# Mutations in a minibinder against RuvC

The target was the bacterial crossover junction endodeoxyribonuclease RuvC.

Target sequence: MRVLGIDPGSRTTGYGIVEISQGKVHHVDNGGISPSPSLPFAERLKQIYRGLQKLIEDHRPDAVAIENIFVAKNVKSSLILGHARGTAMLAASIAGVEVTEYSPREVKQAVVGTGNATKDQIQRMVKVMLSLPEVAFEDASDALAVAICHCNAESYNSKLKSALKKGTVKR

Starting binder sequence: DDDDDFDFDDDMQFAARVFAERAQDFLSSPDRSPNSPAFRNLRMLAIILLESGYFDNDGPMARKLRRILRRLRRIFQ

Predicted structure:
């Protein structure tokens, strides 16, 4: 199973691609989509969309995982993140790839084993879990963490889906 | 530190310590479901440590982790 994790950001949308087989997670790719800040906002969203479309075409992920970001501290930043997040969800939906959302607490729990994990602990554990030569930059580490979180959750859900499919054949 | 197994790099020592701490928290918790996020995290760490050969070491941390792993296996079987 191949998972595309997405960390929407106001300037950089982070992405991480991992593959799980037999309970082990492997690194495939990571990076960021950073539209020019001089572009109109709609053009920046378009670049995010096209960047994600290309990643989905090139890597053919089985699933997309996105972190839920709900911060009341700054309304403008929350709205910008919401638009970037909606663009990412749209790109996955149009490509016919299932999207799952995870809270920051769920991601921390899945990667480090505690919902109160620090940023440093997440980055170090992402490095260890994926056998990276060094800690990936923050947006990529966060996106990889979301992808790992999905791999952790989907192992259980896949068994449940298989049992339900075997019992019923409906459209 | 005599609990550390000196044959392994900093990344594996970090993973081993996280595994031991999270497993102790899990075993002390009233919610010890094999379907919990906490247990799924422990399973991922255990696989990493197994593939590195950490559990095959003769050191005191490896012996401690093998005892913990046996206890966790009973819960999900």
């Amino acid at each position: 199973m191949r998972v595309l994790g997405i960390d929407p950001g106001s300037r950089t949308t982070g992405y991480g691609i991992v593959e799980i087989s037999q309970g082990k997670v492997h690194h495939v790719d990571n990076g960021g989509i950073s539209p020019s800040p001089s572009l109109p906002f709609a053009e920046r969203l378009k670049q995010i969309y096209r960047g994600l479309q290309k990643l989905i075409e090139d890597h053919r992920p089985d699933a997309v995982a996105i972190e839920n970001i709900f911060v009341a501290k700054n309304v403008k930043s929350s709205l910008i993140l919401g638009h970037a997040r909606g663009t990412a969800m749209l790109a996955a939906s149009i490509a016919g790839v299932e999207v799952t959302e995870y809270s920051p607490r769920e991601v921390k729990q899945a990667v480090v084993g505690t919902g109160n994990a620090t940023k440093d602990q997440i980055q170090r554990m992402v490095k260890v879990m994926l056998s990276l030569p060094e800690v990936a930059f923050e947006d990529a580490s966060d996106a990889l963490a979301v992808a790992i979180c999905h791999c952790n959750a989907e192992s259980y859900n896949s068994k449940l889906k298989s049992a339900l499919k075997k019992g019923t054949v409906k459209r | 530190d005599d609990d550390d197994d000196f044959d392994f790099d900093d990344d594996m020592q970090f993973a081993a310590r996280v595994f031991a701490e999270r497993a102790q928290d899990f075993l002390s918790s009233p919610d010890r479901s094999p379907n919990s996020p906490a247990f799924r995290n422990l399973r991922m760490l255990a696989i990493i440590l197994l593939e590195s050969g950490y559990f095959d070491n003769d050191g005191p941390m490896a012996r401690k982790l093998r005892r913990i792993l046996r206890r966790l296996r009973r819960i999900f079987q």

All structures and binding outcomes here were predicted by computation, with no affinity measurements behind them.

## 1. L50R and R73L

The candidate carrying L50R and R73L scored above the starting binder and became the parent sequence. Neither original residue had held a steady contact with the target. In a shifted pose, R50 on binder helix 2 lay against target L164 and G167, while L73 on helix 3 met target L160 and K161. Binder I47 and L69 also reached target A163 and L164. Covering this largely nonpolar patch probably helped, though neither mutation was tested alone.

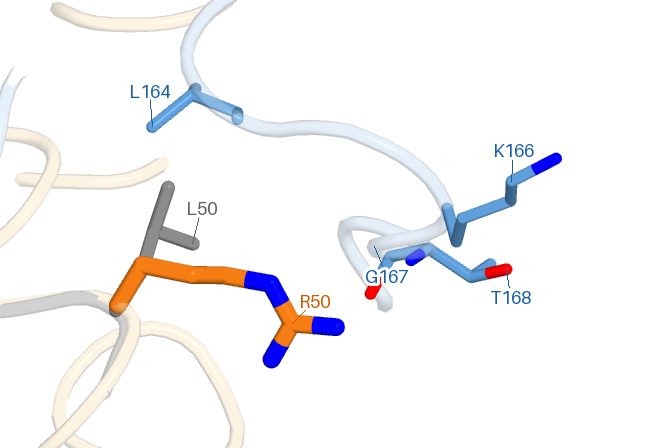
L50R near target L164 and G167, with the old binder laid onto the new pose, the old side chain gray, the new one orange and target residues blue. Throughout, dashed lines are the polar contacts of just the one model drawn; the text goes by what most predictions agree on, which may be fewer bonds.

## 2. D11E, R22F and Q77E

D11E, R22F and Q77E together scored far below the parent sequence, and no reliable binding pose emerged. On binder helix 1, D11 had formed a salt bridge with target K127 and R22 had rested against target G113; the terminal Q77 had only grazed target K159. Glutamate kept the charge at position 11 but lengthened its reach, while phenylalanine removed the charge at 22. The responsible change could not be singled out.

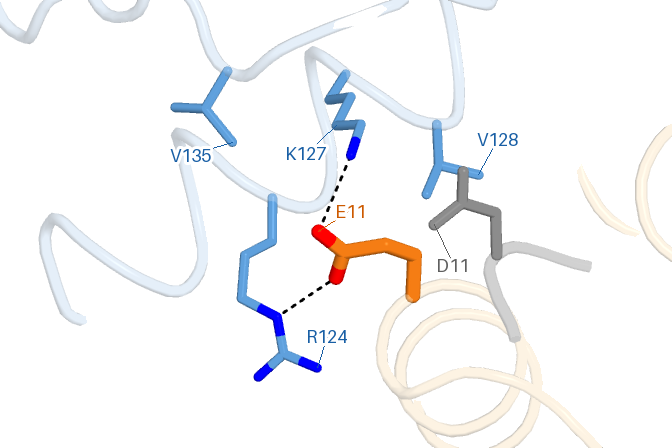
D11E with target R124, K127 and V128.

## 3. R40I, A46V and I47P

The predicted effect of R40I, A46V and I47P, all on binder helix 2, was strongly negative. I40 still touched target N152, but V46 made no lasting contact, and P47 kept only a trace of isoleucine's contact with target G23, K24 and A163. The pose moved, and binder R50, L69 and L73 lost their hold on target L160 and L164. Proline lacks a backbone amide hydrogen and may have distorted the helix.

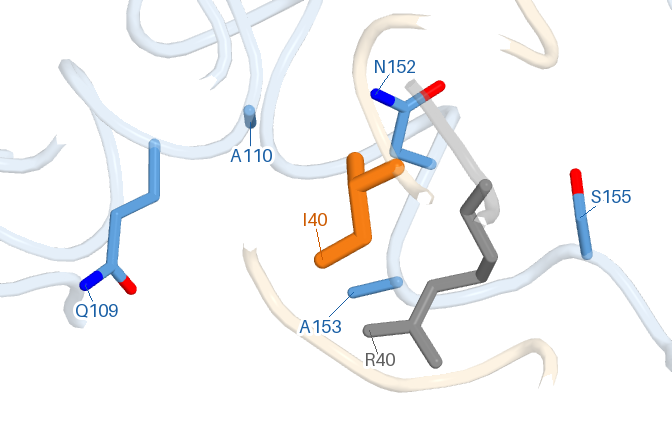
R40I beside target Q109, A110 and N152.

## 4. A46G, D56S and L69H

With A46G, D56S and L69H, the candidate scored below the parent sequence. Binder A46 had brushed target L160 and L164, loop residue D56 had made a backbone hydrogen bond with target K170, and L69 had leaned on target L164. None of the replacements engaged the target consistently, and binder R50 and L73 also lost contacts with those leucines. A flexible glycine and a more polar histidine plausibly loosened this nonpolar contact area.

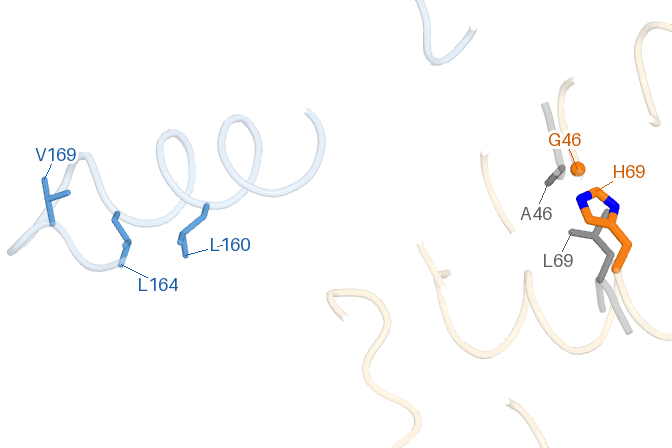
L69H and A46G near target L160, L164 and V169.

## 5. F14G and M44I

Combining F14G with M44I had a large negative predicted effect and left the binder without a dependable placement. F14 on binder helix 1 had covered target R124 and M125, and M44 on helix 2 had fitted against target V25, C151 and N152. Glycine removed the ring entirely, while branched isoleucine offered less reach and flexibility than methionine. Either loss could have undermined the interface.

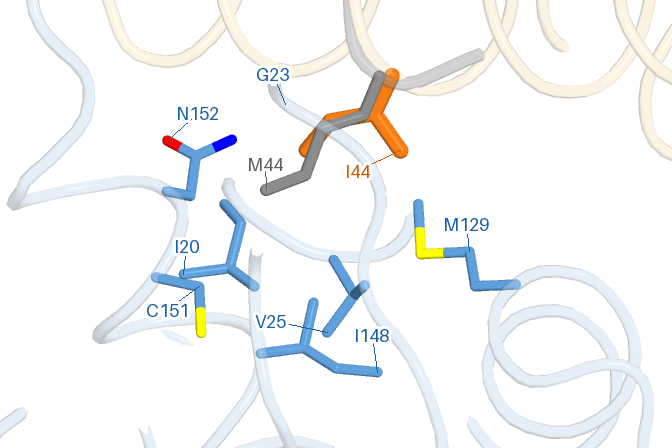
M44I among target V25, M129, C151 and N152, with the variant laid onto the earlier design's pose.

## 6. A38E, N41F and F76A

A38E, N41F and F76A had a positive predicted effect and were carried forward as the new parent sequence. On binder helix 2, N41 had hydrogen-bonded to the backbone of target A110 and V111. F41 exchanged those bonds for broad contact with target V111, V112, G113, M125 and M129, a hydrophobic surface well suited to a ring. Binder E38 settled against target Q109, and position 76 remained marginal. F41 seemed the likeliest contributor, although it was not isolated.

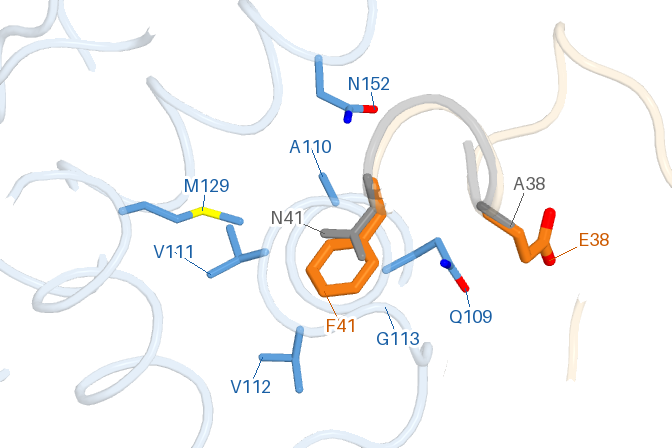
N41F and A38E with target Q109, V111, V112, G113 and M129.

## 7. F6T and I48T

The candidate with F6T and I48T scored above the parent sequence and replaced it. Position 6, in the binder's opening loop, stayed out of steady contact. On helix 2, the smaller, more polar T48 touched target V128, whereas I48 had touched target K24 and M129. Binder D9 gained a salt bridge to target K127 and D11 moved against target R124 and K127, while binder E51 lost its salt bridge to target K24. Better placement of the acidic segment may have helped, but the mutated residues' own contacts did not explain the gain.

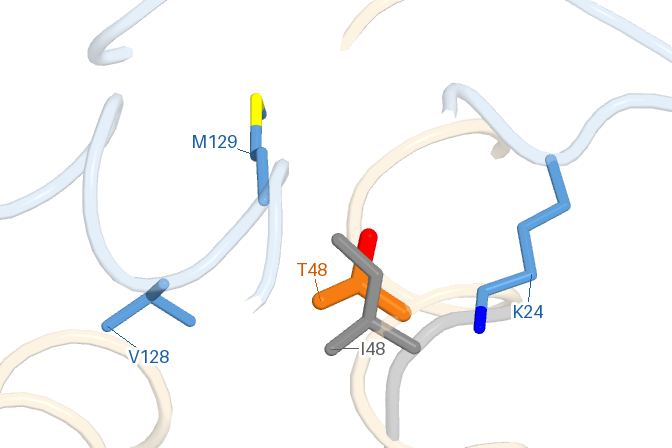
I48T near target K24, V128 and M129.

## 8. L69N and A76G

L69N and A76G, both on binder helix 3, put the candidate below the parent sequence. N69 gave up leucine's contact with target L164, and G76 lost a faint one with target L160. The binder also shifted, its F41 leaving target V112 as its R22 moved in. As with histidine earlier, a polar residue at 69 appeared to be a poor partner for the target leucine, though glycine may also have weakened the helix.

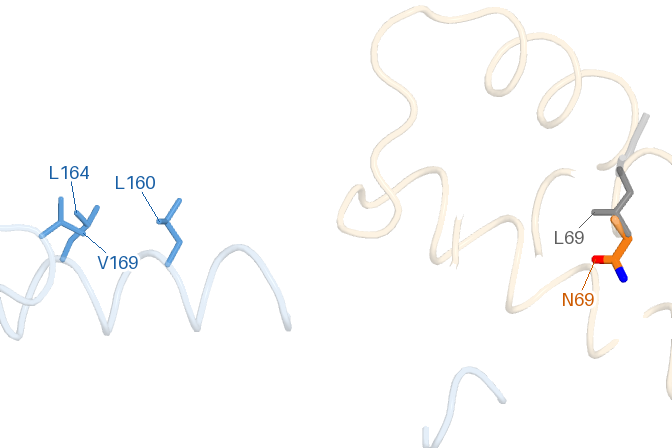
L69N beside target L160, L164 and V169.

## 9. L45D and D56F

For L45D and D56F, the predicted effect was sharply negative. L45 on binder helix 2 had sat against target M125, but aspartate only skimmed target M125 and M129. In the binder's loop, F56 lost the backbone hydrogen bond with target K170. The pose changed, separating binder F41 from target V111. A charge beside the methionines was probably costly, since they could not replace the water it would shed.

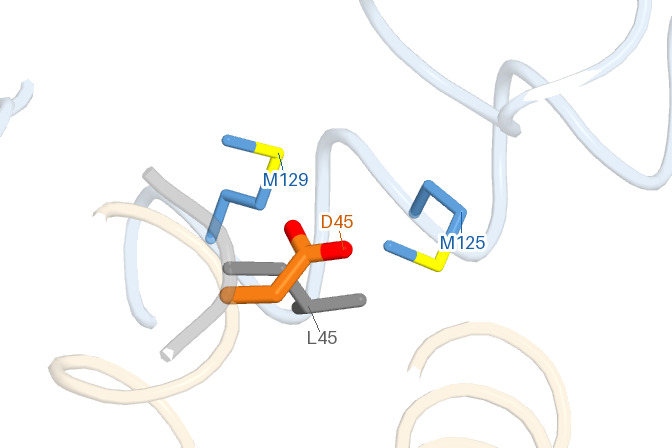
L45D facing target M125 and M129.

## 10. F41N, R43A and R50E

The helix 2 mutations F41N, R43A and R50E scored far below the parent sequence. The restored N41 hydrogen-bonded to target N152 and left the surface around target V111, V112 and M129. A43 lost arginine's hydrogen bond to the backbone of target S155 and its contact with target L160, while E50 no longer reached target L164 or G167. The combined losses fitted the outcome without showing which mattered most.

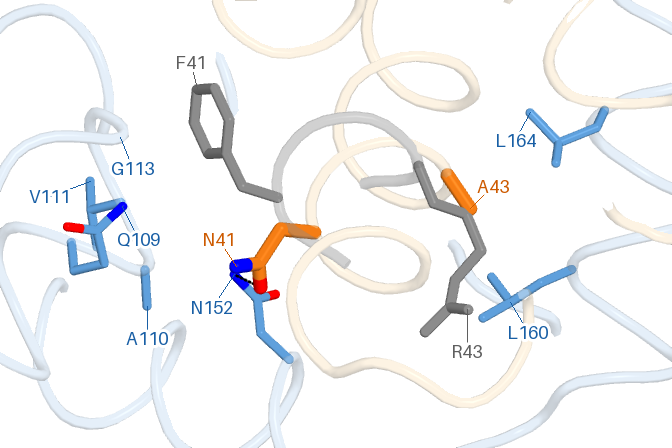
F41N and R43A with target V111, G113, N152 and L160.

## 11. F14L and F41I

Replacing two binder rings through F14L and F41I had a negative predicted effect. L14 retained target R124 and M125 but lost Q121. I41 sat by target A110 and N152, away from the patch phenylalanine had covered. In the altered pose, binder D9 also lost its salt bridge to target K127. Both replacements were hydrophobic, which suggested that size and shape mattered at one or both sites.

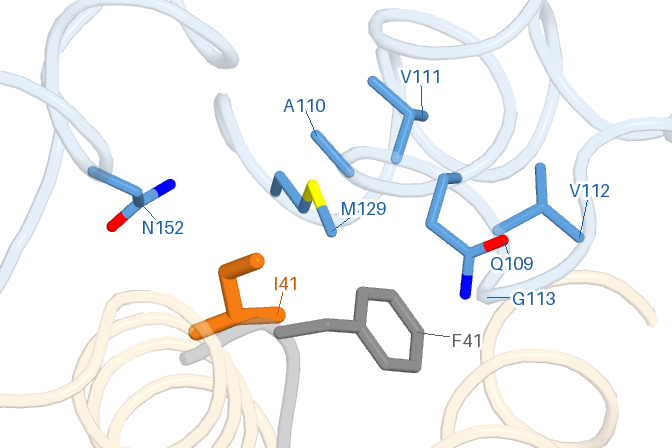
F41I near target A110, V111, M129 and N152.

## 12. V18Q and A46P

V18Q with A46P scored far below the parent sequence, and the complex could not be modelled with confidence. V18 on binder helix 1 had contacted target M125, so glutamine brought a polar amide to a nonpolar site. Binder A46 had hardly met the target, but a proline there could have kinked helix 2. Both explanations remained possible.

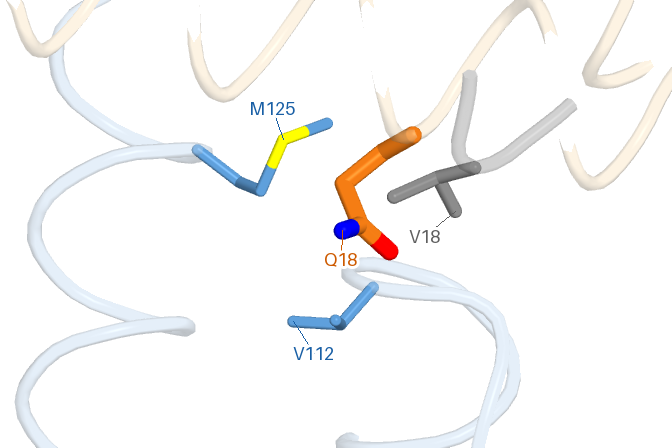
V18Q next to target V112 and M125.

## 13. R22Y and R66E

A strongly negative effect was predicted for R22Y and R66E. Binder Y22 preserved the contact with target G113. On helix 3, R66 had lain along target K170 and hydrogen-bonded to its backbone, and E66 did neither despite being opposite in charge to the lysine. Glutamate's inability to donate that bond may have mattered. Binder D9 and F14 also lost contacts with target K127 and Q121, respectively, so the disturbance extended to the other end of the interface.

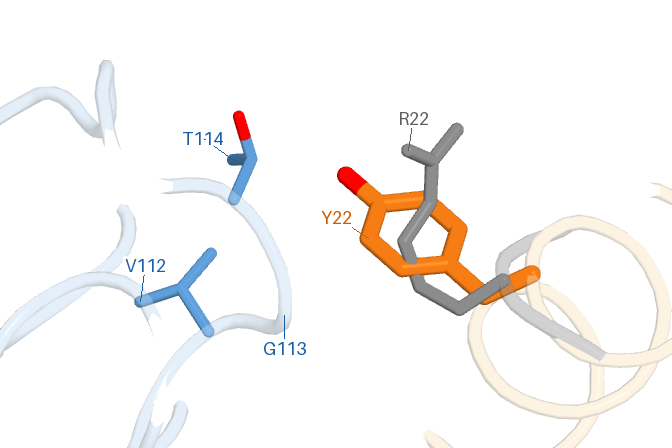
R22Y beside target V112, G113 and T114.

## 14. F41Y, R43K and D58Q

The candidate bearing F41Y, R43K and D58Q scored far below the parent sequence. In a displaced pose, binder Y41 hydrogen-bonded to the backbone of target V111 and kept M129, but lost V112 and G113. Binder K43 touched target G23 in place of S155 and L160, and loop residue Q58 lacked aspartate's salt bridge to target K170. These chemically modest substitutions each altered a specific interaction, and the added hydrogen bond apparently did not compensate.

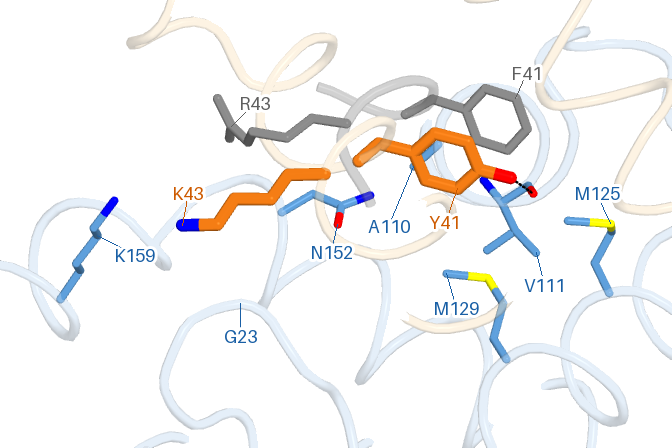
F41Y and R43K with target G23, V111, M129 and N152.

## 15. D9P and F14D

D9P and F14D produced a large negative predicted effect. P9 removed the binder loop's salt bridge to target K127, and D14 lost the ring's contacts with target Q121, R124 and M125. Binder D10 and D11 lost interactions with target R124 as well. Although that arginine was nearby, aspartate at 14 formed no stable pairing with it, suggesting that this site called for nonpolar bulk more than charge.

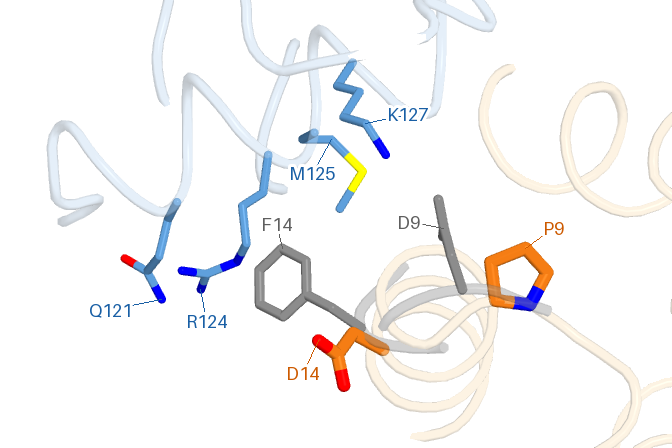
F14D and D9P near target Q121, R124, M125 and K127.

## 16. F39H and R43Y

F39H and R43Y scored about level with the parent sequence, which was retained. On binder helix 2, H39 hydrogen-bonded to target N157, where phenylalanine had only brushed target L160. Y43 gave up the bond to the backbone of target S155 but spread across N157, L160, K161 and L164. Binder V18 and P37 lost contact with target M125 and Q109, respectively, so gains and losses may have cancelled.

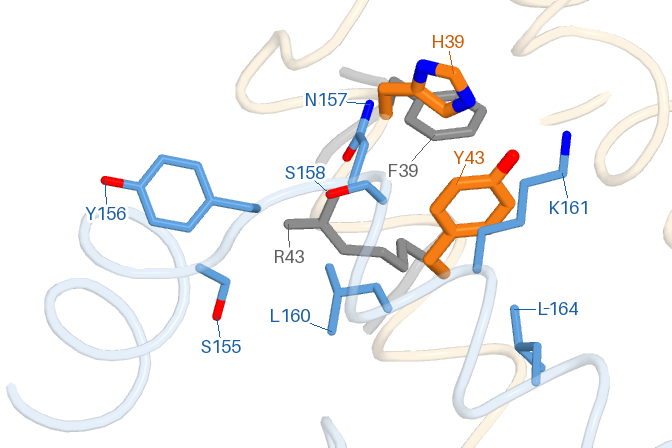
R43Y and F39H with target S155, N157, L160, K161 and L164.

## 17. M12V, A15Y and L73Y

With M12V, A15Y and L73Y, the candidate fell far below the parent sequence. On binder helix 1, V12 still met target V128, while Y15 kept alanine's contacts with target M125 and V128, added R124 and hydrogen-bonded to the backbone of Q121. However, the pose shifted and binder F14 lost target Q121. On helix 3, Y73 lost leucine's contacts with target L160 and K161. The bulkier tyrosines may have fitted poorly at either site.

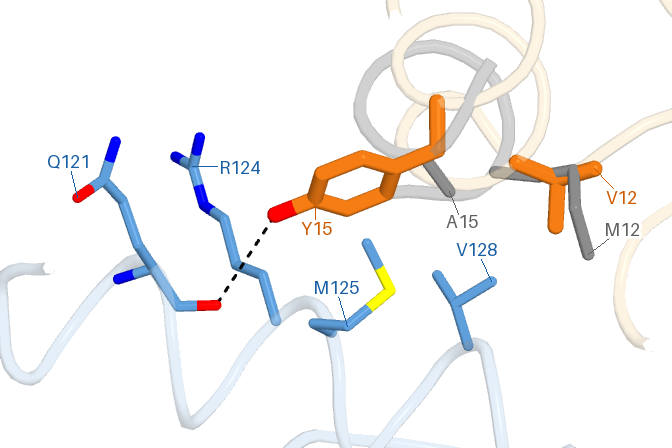
A15Y and M12V against target Q121, R124, M125 and V128.

## The final design and what the predictions favored

Candidate 7 was the best overall, scoring far above the starting binder with a confidently predicted interface. It carried F6T, A38E, N41F, I48T, L50R, R73L and F76A.

Final binder sequence: DDDDDTDFDDDMQFAARVFAERAQDFLSSPDRSPNSPEFRFLRMLAITLRESGYFDNDGPMARKLRRILRRLLRIAQ

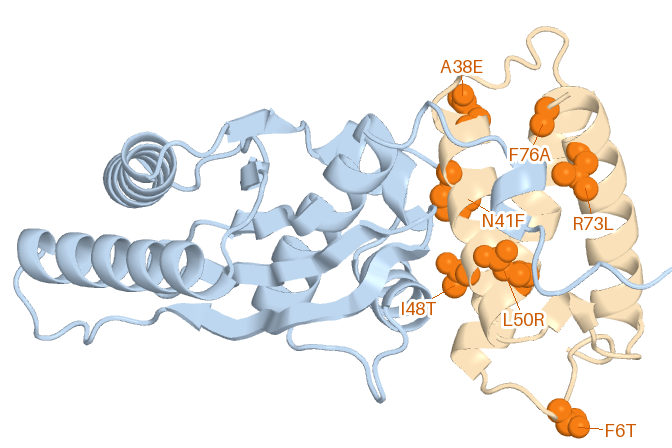
The whole final complex, with the target pale blue, the binder pale orange and side chains that differ from the start shown as orange spheres.

Because mutations always came in groups, the preferences at individual positions were inferences. The predictions favored a hydrophobic center, with binder F41 over target V111, V112, G113 and M129, and binder F14, V18 and L45 around target M125. They also favored keeping a small alanine at binder position 15 and a flexible methionine at 44, beside target V25, M129, C151 and N152.

On one flank, the favored design paired acidic binder D9 with target K127 and D11 with target R124 and K127. On the other, it covered target L160 and L164 with binder L69, L73 and the long side chains of R43 and R50, while binder D56, D58 and R66 engaged target K170. Tyrosine at binder position 43 was tolerated alongside H39.

The predictions argued against proline in binder helix 2, polar or charged residues at 14, 18, 45 and 69, and aromatic replacements for R22. They also favored leaving both phenylalanines at 14 and 41 intact, since even candidates with close substitutes there scored below the parent sequence.